Minibinder variants against a secretion system C-terminal sorting domain

The target was a secretion system C-terminal sorting domain-containing protein from unclassified Ignavibacteria.

Target sequence: MWIAAVLSVTTDVEDNINEIPSDYVLYQNYPNPFNPSTKIRYSIPQAAKVSIALYNVLGIKVASLVETEQPVGNYEIVLNGNNLASGVYFVRMNAGNYSVTKKIVLMK

Starting binder sequence: DEEQEEIAEPLFDDPVYVEFMVHIIVMHVAREYGVSLAGKKAKMRRKSRRAIRLYRRLRRAERRGPAAGRRAARRLEAFLA

Structure prediction before any mutation:
């Protein structure tokens, strides 16, 4: 008679495997345009120092959204634009050699 | 010789940001100075770090006054000639 406890342990590992991303990705924010909040999703395929920052049209950093070491996973953050003027902004993610920018639009 | 902003700001050669800025520069210079840079977009893309740096200097100069703005606009135009 086989030990059932071994099968139970592997179930949790399978769930974790299904959530493991294969690539660094910065997704387009949703909603866009946004008022006043939007969700920014991104994926990390291996532990990395992640920097996500918000820039205005003149390239001036107006917010640091993420600046920390993060393990493998899929992430979601909320950008609250209450203290920002309506307009175009740029969300830029750096992690390892990955660098991507998304244009986002705040329409209050 | 180069601005600290260019060295510290890789955004200035980011394709999403550069495409936005090329259009903004053309629109702003046409509106404020009556100068068409529409024929210079390709050069702005090739020389994006310098073009954006000069545009930021133009915007700073405009805060000092219209004469400073005009001088900075002439420098940007000369660069793109």
């Amino acid at each position: 008679m086989w030990i059932a406890a071994v099968l139970s342990v592997t179930t949790d590992v399978e769930d974790n495997i299904n959530e493991i991303p294969s690539d660094y990705v910065l997704y387009q924010n949703y909603p866009n345009p946004f008022n006043p909040s939007t969700k920014i999703r991104y994926s990390i395929p291996q532990a990395a120092k992640v920097s996500i920052a918000l820039y205005n049209v003149l390239g001036i950093k107006v917010a640091s959204l993420v600046e920390t070491e993060q393990p493998v996973g899929n992430y979601e953050i909320v950008l609250n634009g209450n203290n920002l003027a309506s307009g175009v902004y740029f969300v830029r993610m750096n992690a390892g050699n990955y660098s991507v920018t998304k244009k986002i639009v705040l329409m209050k | 010789d180069e601005e600290q902003e260019e060295i510290a700001e890789p955004l200035f050669d980011d394709p999403v940001y550069v495409e936005f800025m090329v259009h903004i520069i053309v629109m702003h210079v046409a509106r404020e100075y009556g100068v068409s840079l529409a024929g210079k977009k390709a050069k702005m893309r090739r020389k994006s770090r310098r073009a954006i740096r000069l545009y930021r200097r133009l915007r700073r100069a405009e805060r000092r006054g219209p004469a400073a703005g005009r001088r900075a606009a002439r420098r940007l135009e000369a660069f793109l000639a």

All structures and binding outcomes described here were estimated by computation, and none has been measured.

1. With isoleucine 7 changed to threonine and leucine 11 to methionine, the binder's predicted grip on the target tightened. Position 7 made no lasting contact either way. In the same loop, Leu11 had rested against target Tyr55, whereas the longer, more flexible methionine also reached Gly59 and Phe90. The backbone of binder Pro10 gained a hydrogen bond to target Arg92. This variant, with both mutations, became the parent sequence.

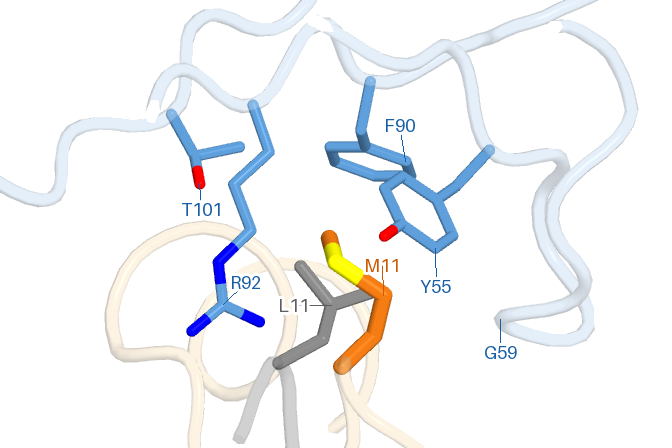
Leucine 11 to methionine near target Tyr55, Gly59 and Phe90, with the old side chain gray, the new one orange and target residues blue. In every panel, a dashed line is a polar contact in that particular model; the discussion ignores those that don't recur across predictions.

2. Taken as a pair, glutamate 9 to asparagine and aspartate 14 to histidine appeared to disfavor predicted binding strongly. The variant could not be placed reliably on the target. Glu9 had made no steady contact, but Asp14, also in the loop, had formed a salt bridge with target Arg92 and a hydrogen bond to Thr101. Losing these was the likelier cause, though the mutations were not separated.

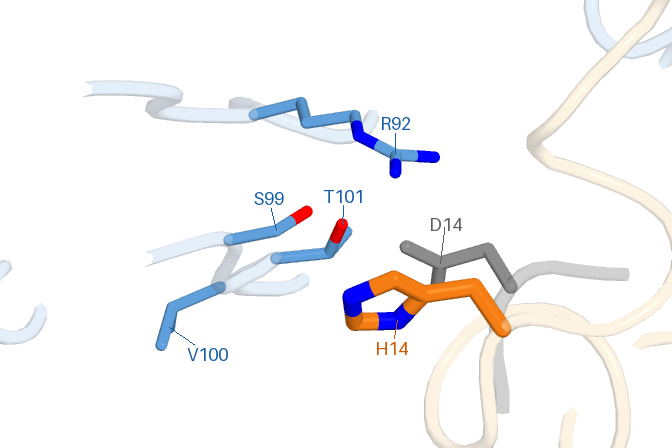
Aspartate 14 to histidine, with target Arg92 and Thr101.

3. Carrying aspartate 14 to threonine, the binder formed a far weaker modelled interaction than the parent sequence. Threonine still touched target Thr101 but no longer hydrogen-bonded to it, and the salt bridge to Arg92 gave way to a hydrogen bond. A hydroxyl on a branched, neutral side chain was apparently a poor substitute for the carboxylate.

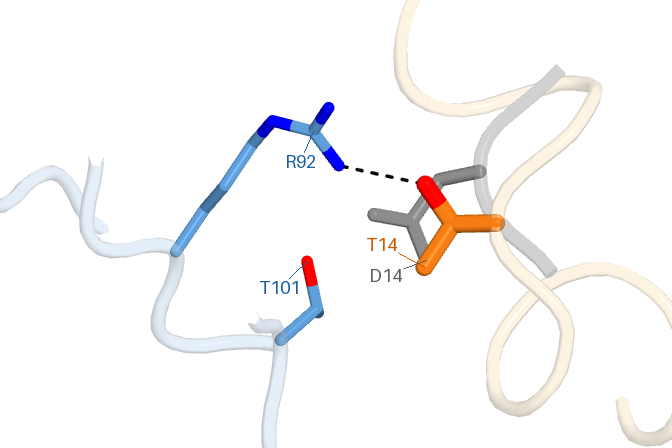
Aspartate 14 to threonine, beside target Arg92 and Thr101.

4. The aspartate 14 to isoleucine variant was built from the parent sequence and was predicted to be much the weaker binder. No dependable binding geometry emerged. Isoleucine's side chain offers neither charge nor hydrogen bonds, so it presumably left target Arg92 and Thr101 without their polar partner.

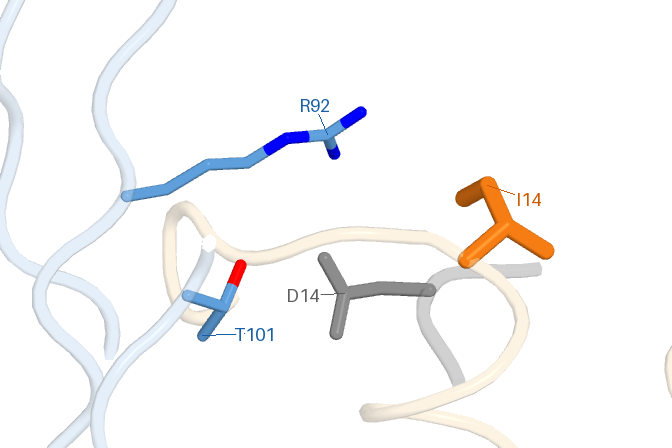
Aspartate 14 to isoleucine, laid onto the earlier design's pose near target Arg92 and Thr101.

5. On changing methionine 11 to arginine, the computed grip loosened sharply. The binder's position became uncertain. Methionine had lain across target Tyr55, Gly59 and Phe90, a largely nonpolar patch that would probably accommodate a charge poorly, and nearby Arg92 may have added repulsion.

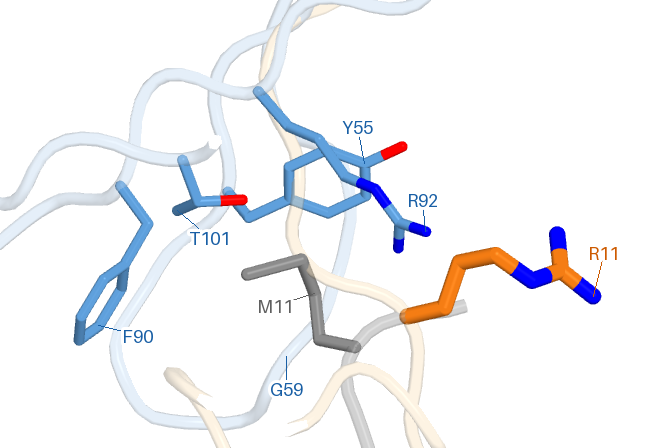
Methionine 11 to arginine, overlaid on the earlier design's pose with target Tyr55, Gly59, Phe90 and Arg92.

6. Taken on its own, returning methionine 11 to leucine appeared to disfavor binding in the model. Leucine kept target Tyr55 and touched Arg92, but gave up Gly59 and Phe90. Because binder Thr7 stayed in place, this supported methionine as a contributor to the first variant's gain, probably through the reach of its unbranched chain.

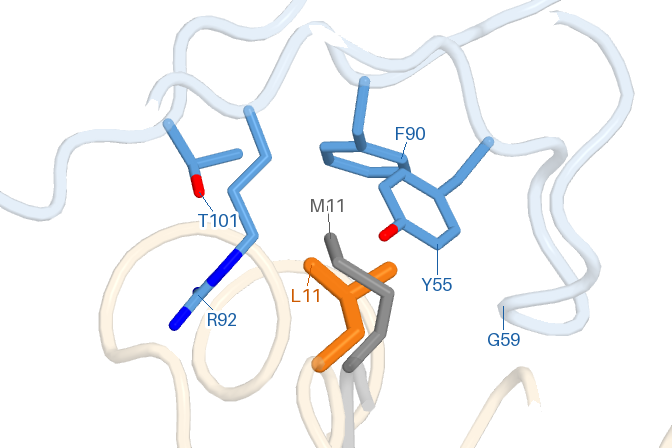
Methionine 11 to leucine, among target Tyr55, Gly59, Phe90 and Arg92.

7. Carrying phenylalanine 20 to methionine, the binder was expected to interact far more weakly than the parent sequence. From the first helix, Phe20 had covered target Val57, Val88 and Phe90. Methionine retained Phe90 and reached Lys103 but lost both valines. Binder Ile24 picked up Val57, and binder Tyr17 gained a hydrogen bond to the backbone of target Leu58, yet these evidently did not make up for the broad, flat ring.

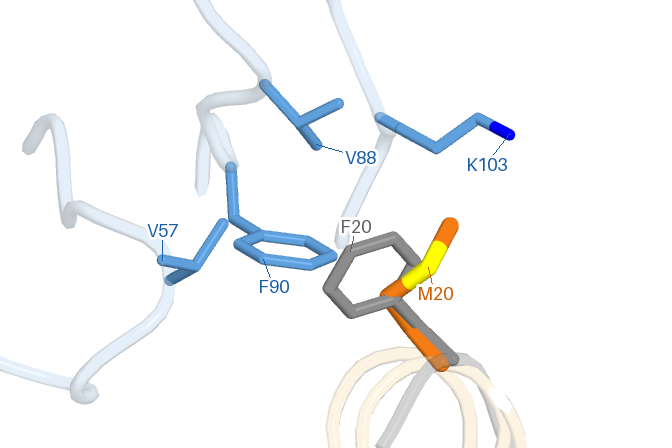
Phenylalanine 20 to methionine, with target Val57, Val88, Phe90 and Lys103.

8. Built from the same parent sequence, the valine 16 to glutamate variant came out as the weaker predicted binder. This first-helix position touched target Phe90 and Thr101 both before and after, so the contacts alone did not explain the loss. A longer side chain, with its charge close to an aromatic ring, may have fitted less comfortably than compact valine.

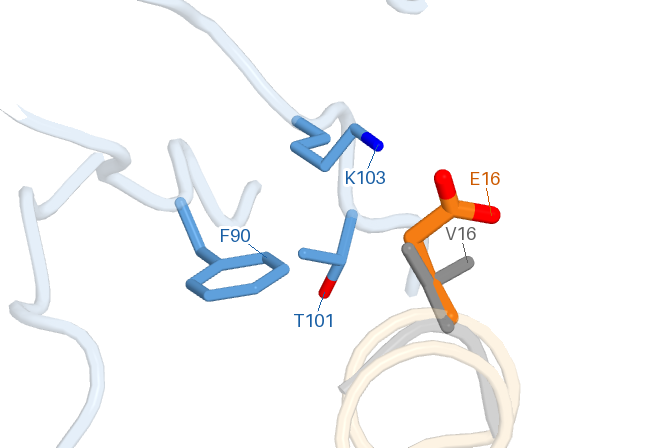
Valine 16 to glutamate, near target Phe90, Thr101 and Lys103.

9. The modelled grip of the phenylalanine 20 to leucine variant loosened greatly. It had no well-defined place on the target. Leucine, like methionine, preserved hydrophobicity, which suggested that spanning target Val57, Val88 and Phe90 also required the size and shape of the ring.

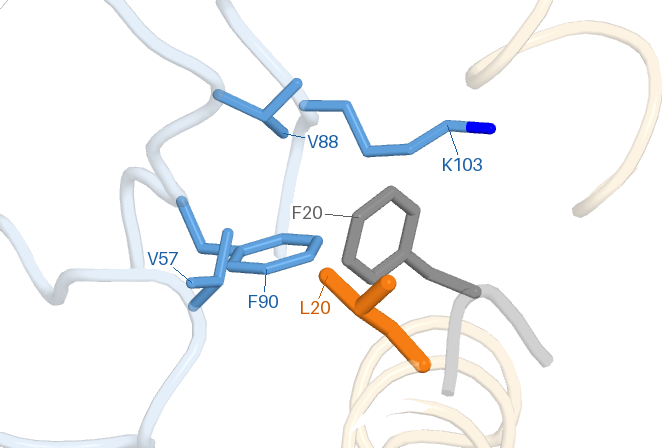
Phenylalanine 20 to leucine, with target Val57, Val88 and Phe90.

10. Together, proline 10 to tyrosine and methionine 11 to leucine appeared to disfavor computed binding. Pro10 had leaned on target Tyr55 and hydrogen-bonded through its backbone to Arg92; tyrosine merely lay against Arg92. Leu11 kept target Tyr55 and Gly59 but missed Phe90, and binder Tyr17 lost its packing against Gly59. Leucine alone had already been unfavorable, so the tyrosine's share remained unclear.

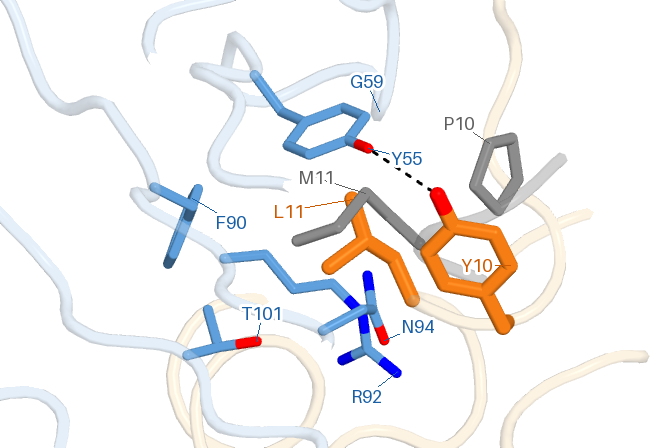
Proline 10 to tyrosine and methionine 11 to leucine, near target Tyr55, Gly59, Phe90 and Arg92.

11. Carrying aspartate 14 to alanine and phenylalanine 20 to arginine, the binder formed a far weaker predicted interaction than the parent sequence. Its placement was unresolved. Alanine removed the carboxylate that had engaged target Arg92 and Thr101, while arginine brought a charge to the position facing Val57, Val88 and Phe90. Either might have been enough.

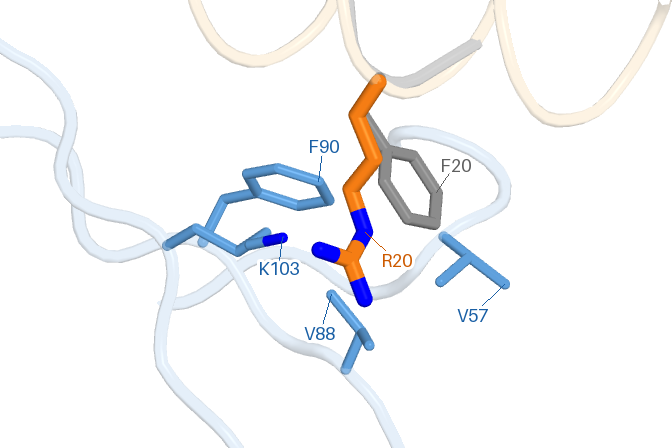
Phenylalanine 20 to arginine, superimposed on the earlier design's pose by target Val57, Val88 and Phe90.

12. The variant combining proline 10 to alanine with methionine 11 to aspartate was computed to bind much more weakly than its parent sequence. No trustworthy complex was obtained. Alanine may have relaxed the loop that met target Tyr55 and Arg92, and short, charged aspartate was unlikely to cover methionine's nonpolar patch. Their effects could not be told apart.

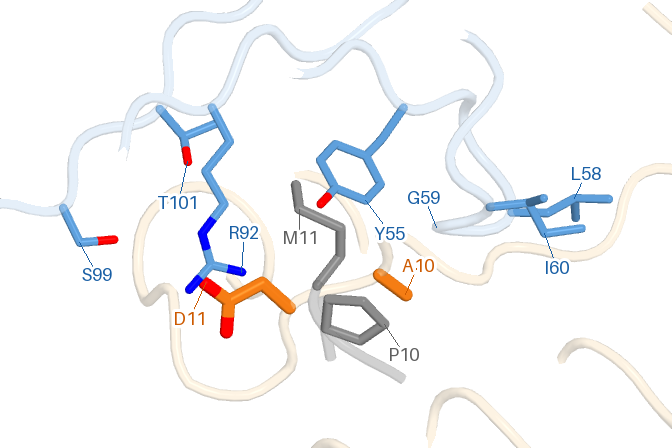
Proline 10 to alanine and methionine 11 to aspartate, laid onto the earlier design's pose near target Tyr55, Gly59 and Arg92.

13. With arginine 56 changed to histidine, the predicted grip tightened. Arg56, in the binder's third helix, had only grazed target Leu58 and Ile60, whereas histidine settled against Leu58. A compact, mostly neutral ring plausibly suited that hydrophobic loop residue better than a long, charged chain. This variant became the parent sequence.

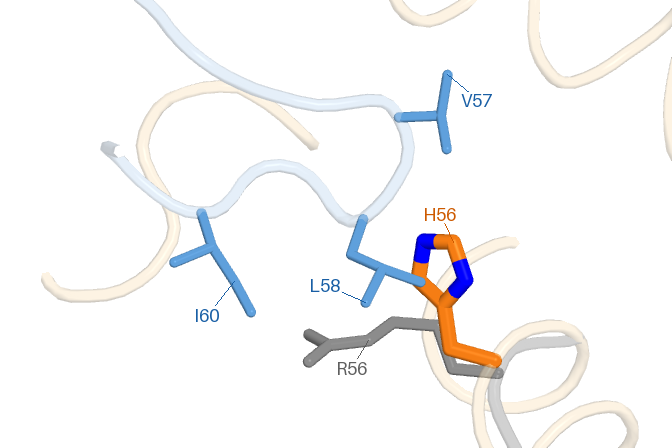
Arginine 56 to histidine, beside target Val57, Leu58 and Ile60.

14. Taken together, aspartate 14 to tyrosine and phenylalanine 20 to asparagine appeared to disfavor modelled binding heavily. The variant could not be docked with confidence. In the new parent sequence, Asp14 still touched and hydrogen-bonded to target Thr101, although the Arg92 salt bridge was no longer seen. Tyrosine may have been too bulky there, and asparagine too small and polar for target Val57, Val88 and Phe90; neither was tested alone.

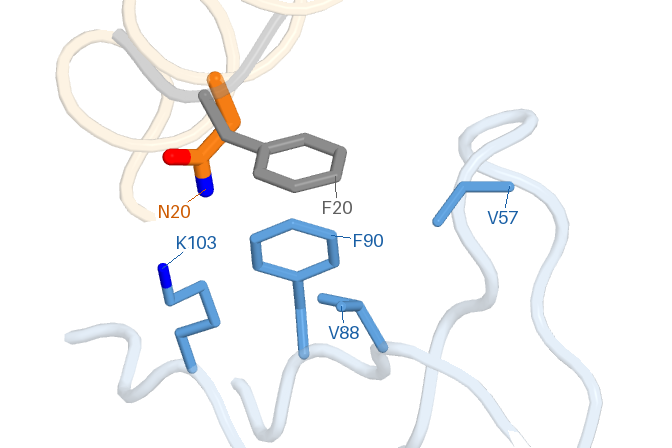
Phenylalanine 20 to asparagine, overlaid on the earlier design's pose with target Val57, Val88 and Phe90.

15. Carrying aspartate 14 to asparagine, the binder formed a weaker computed interaction than the parent sequence. Asparagine preserved both the hydrogen bond and the packing with target Thr101, so the contacts did not account for the difference. With the shape nearly unchanged, the negative charge probably mattered, perhaps by attracting target Arg92 even without a direct salt bridge.

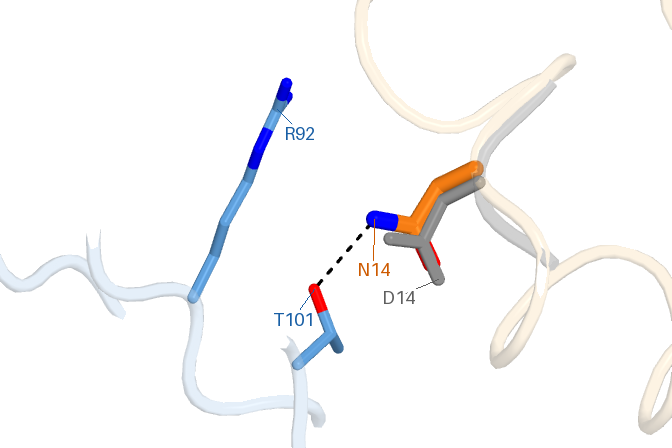
Aspartate 14 to asparagine, next to target Arg92 and Thr101.

16. The valine 16 to leucine variant, built from the parent sequence, was predicted to be by far the weaker binder. Leucine kept target Phe90 and Thr101 and extended to Lys102 and Lys103, so wider contact brought no benefit. Together with the glutamate result, this suggested that the position had little room for anything longer than valine.

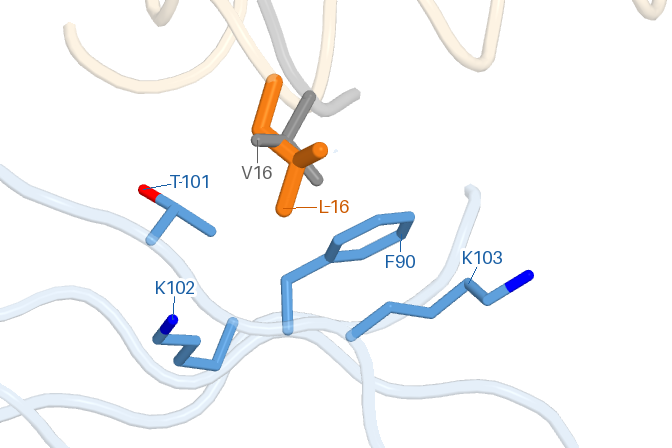
Valine 16 to leucine, with target Phe90, Thr101, Lys102 and Lys103.

The best design overall was variant 13, which carried isoleucine 7 to threonine, leucine 11 to methionine and arginine 56 to histidine. It was predicted to bind far better than the starting binder, with a confidently modelled interface.

Final binder sequence: DEEQEETAEPMFDDPVYVEFMVHIIVMHVAREYGVSLAGKKAKMRRKSRRAIRLYHRLRRAERRGPAAGRRAARRLEAFLA

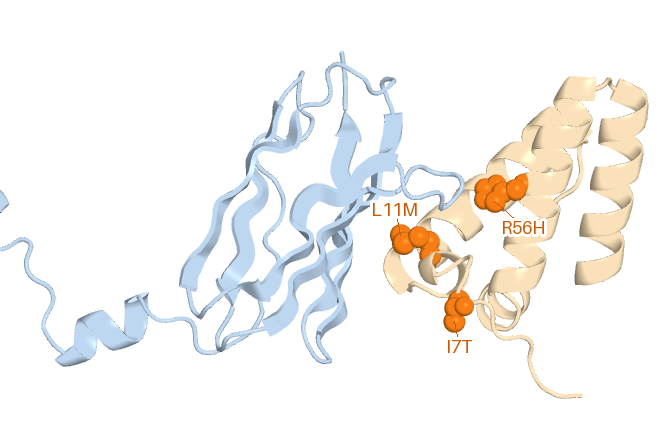
The whole final complex, with the target pale blue, the binder pale orange and side chains that differ from the start as orange spheres.

The predictions favored a binder that covered the nonpolar surface around target Phe90 with closely fitting side chains: flexible methionine at 11 reaching Tyr55, Gly59 and Phe90, small valine at 16 against Phe90 and Thr101, and an aromatic ring at 20 across Val57, Val88 and Phe90. Binder Tyr17, never mutated, also lay on this surface and hydrogen-bonded to the backbone of target Val57 and Gly59. Around it, the models preferred aspartate at 14 for target Thr101 and nearby Arg92, and histidine over arginine at 56 against Leu58. Binder Pro10 contacted target Tyr55 and Arg92, though it was never varied alone. The changes to avoid, by these predictions, were a charge at 11, a longer side chain at 16, and loss of either the carboxylate at 14 or the ring at 20.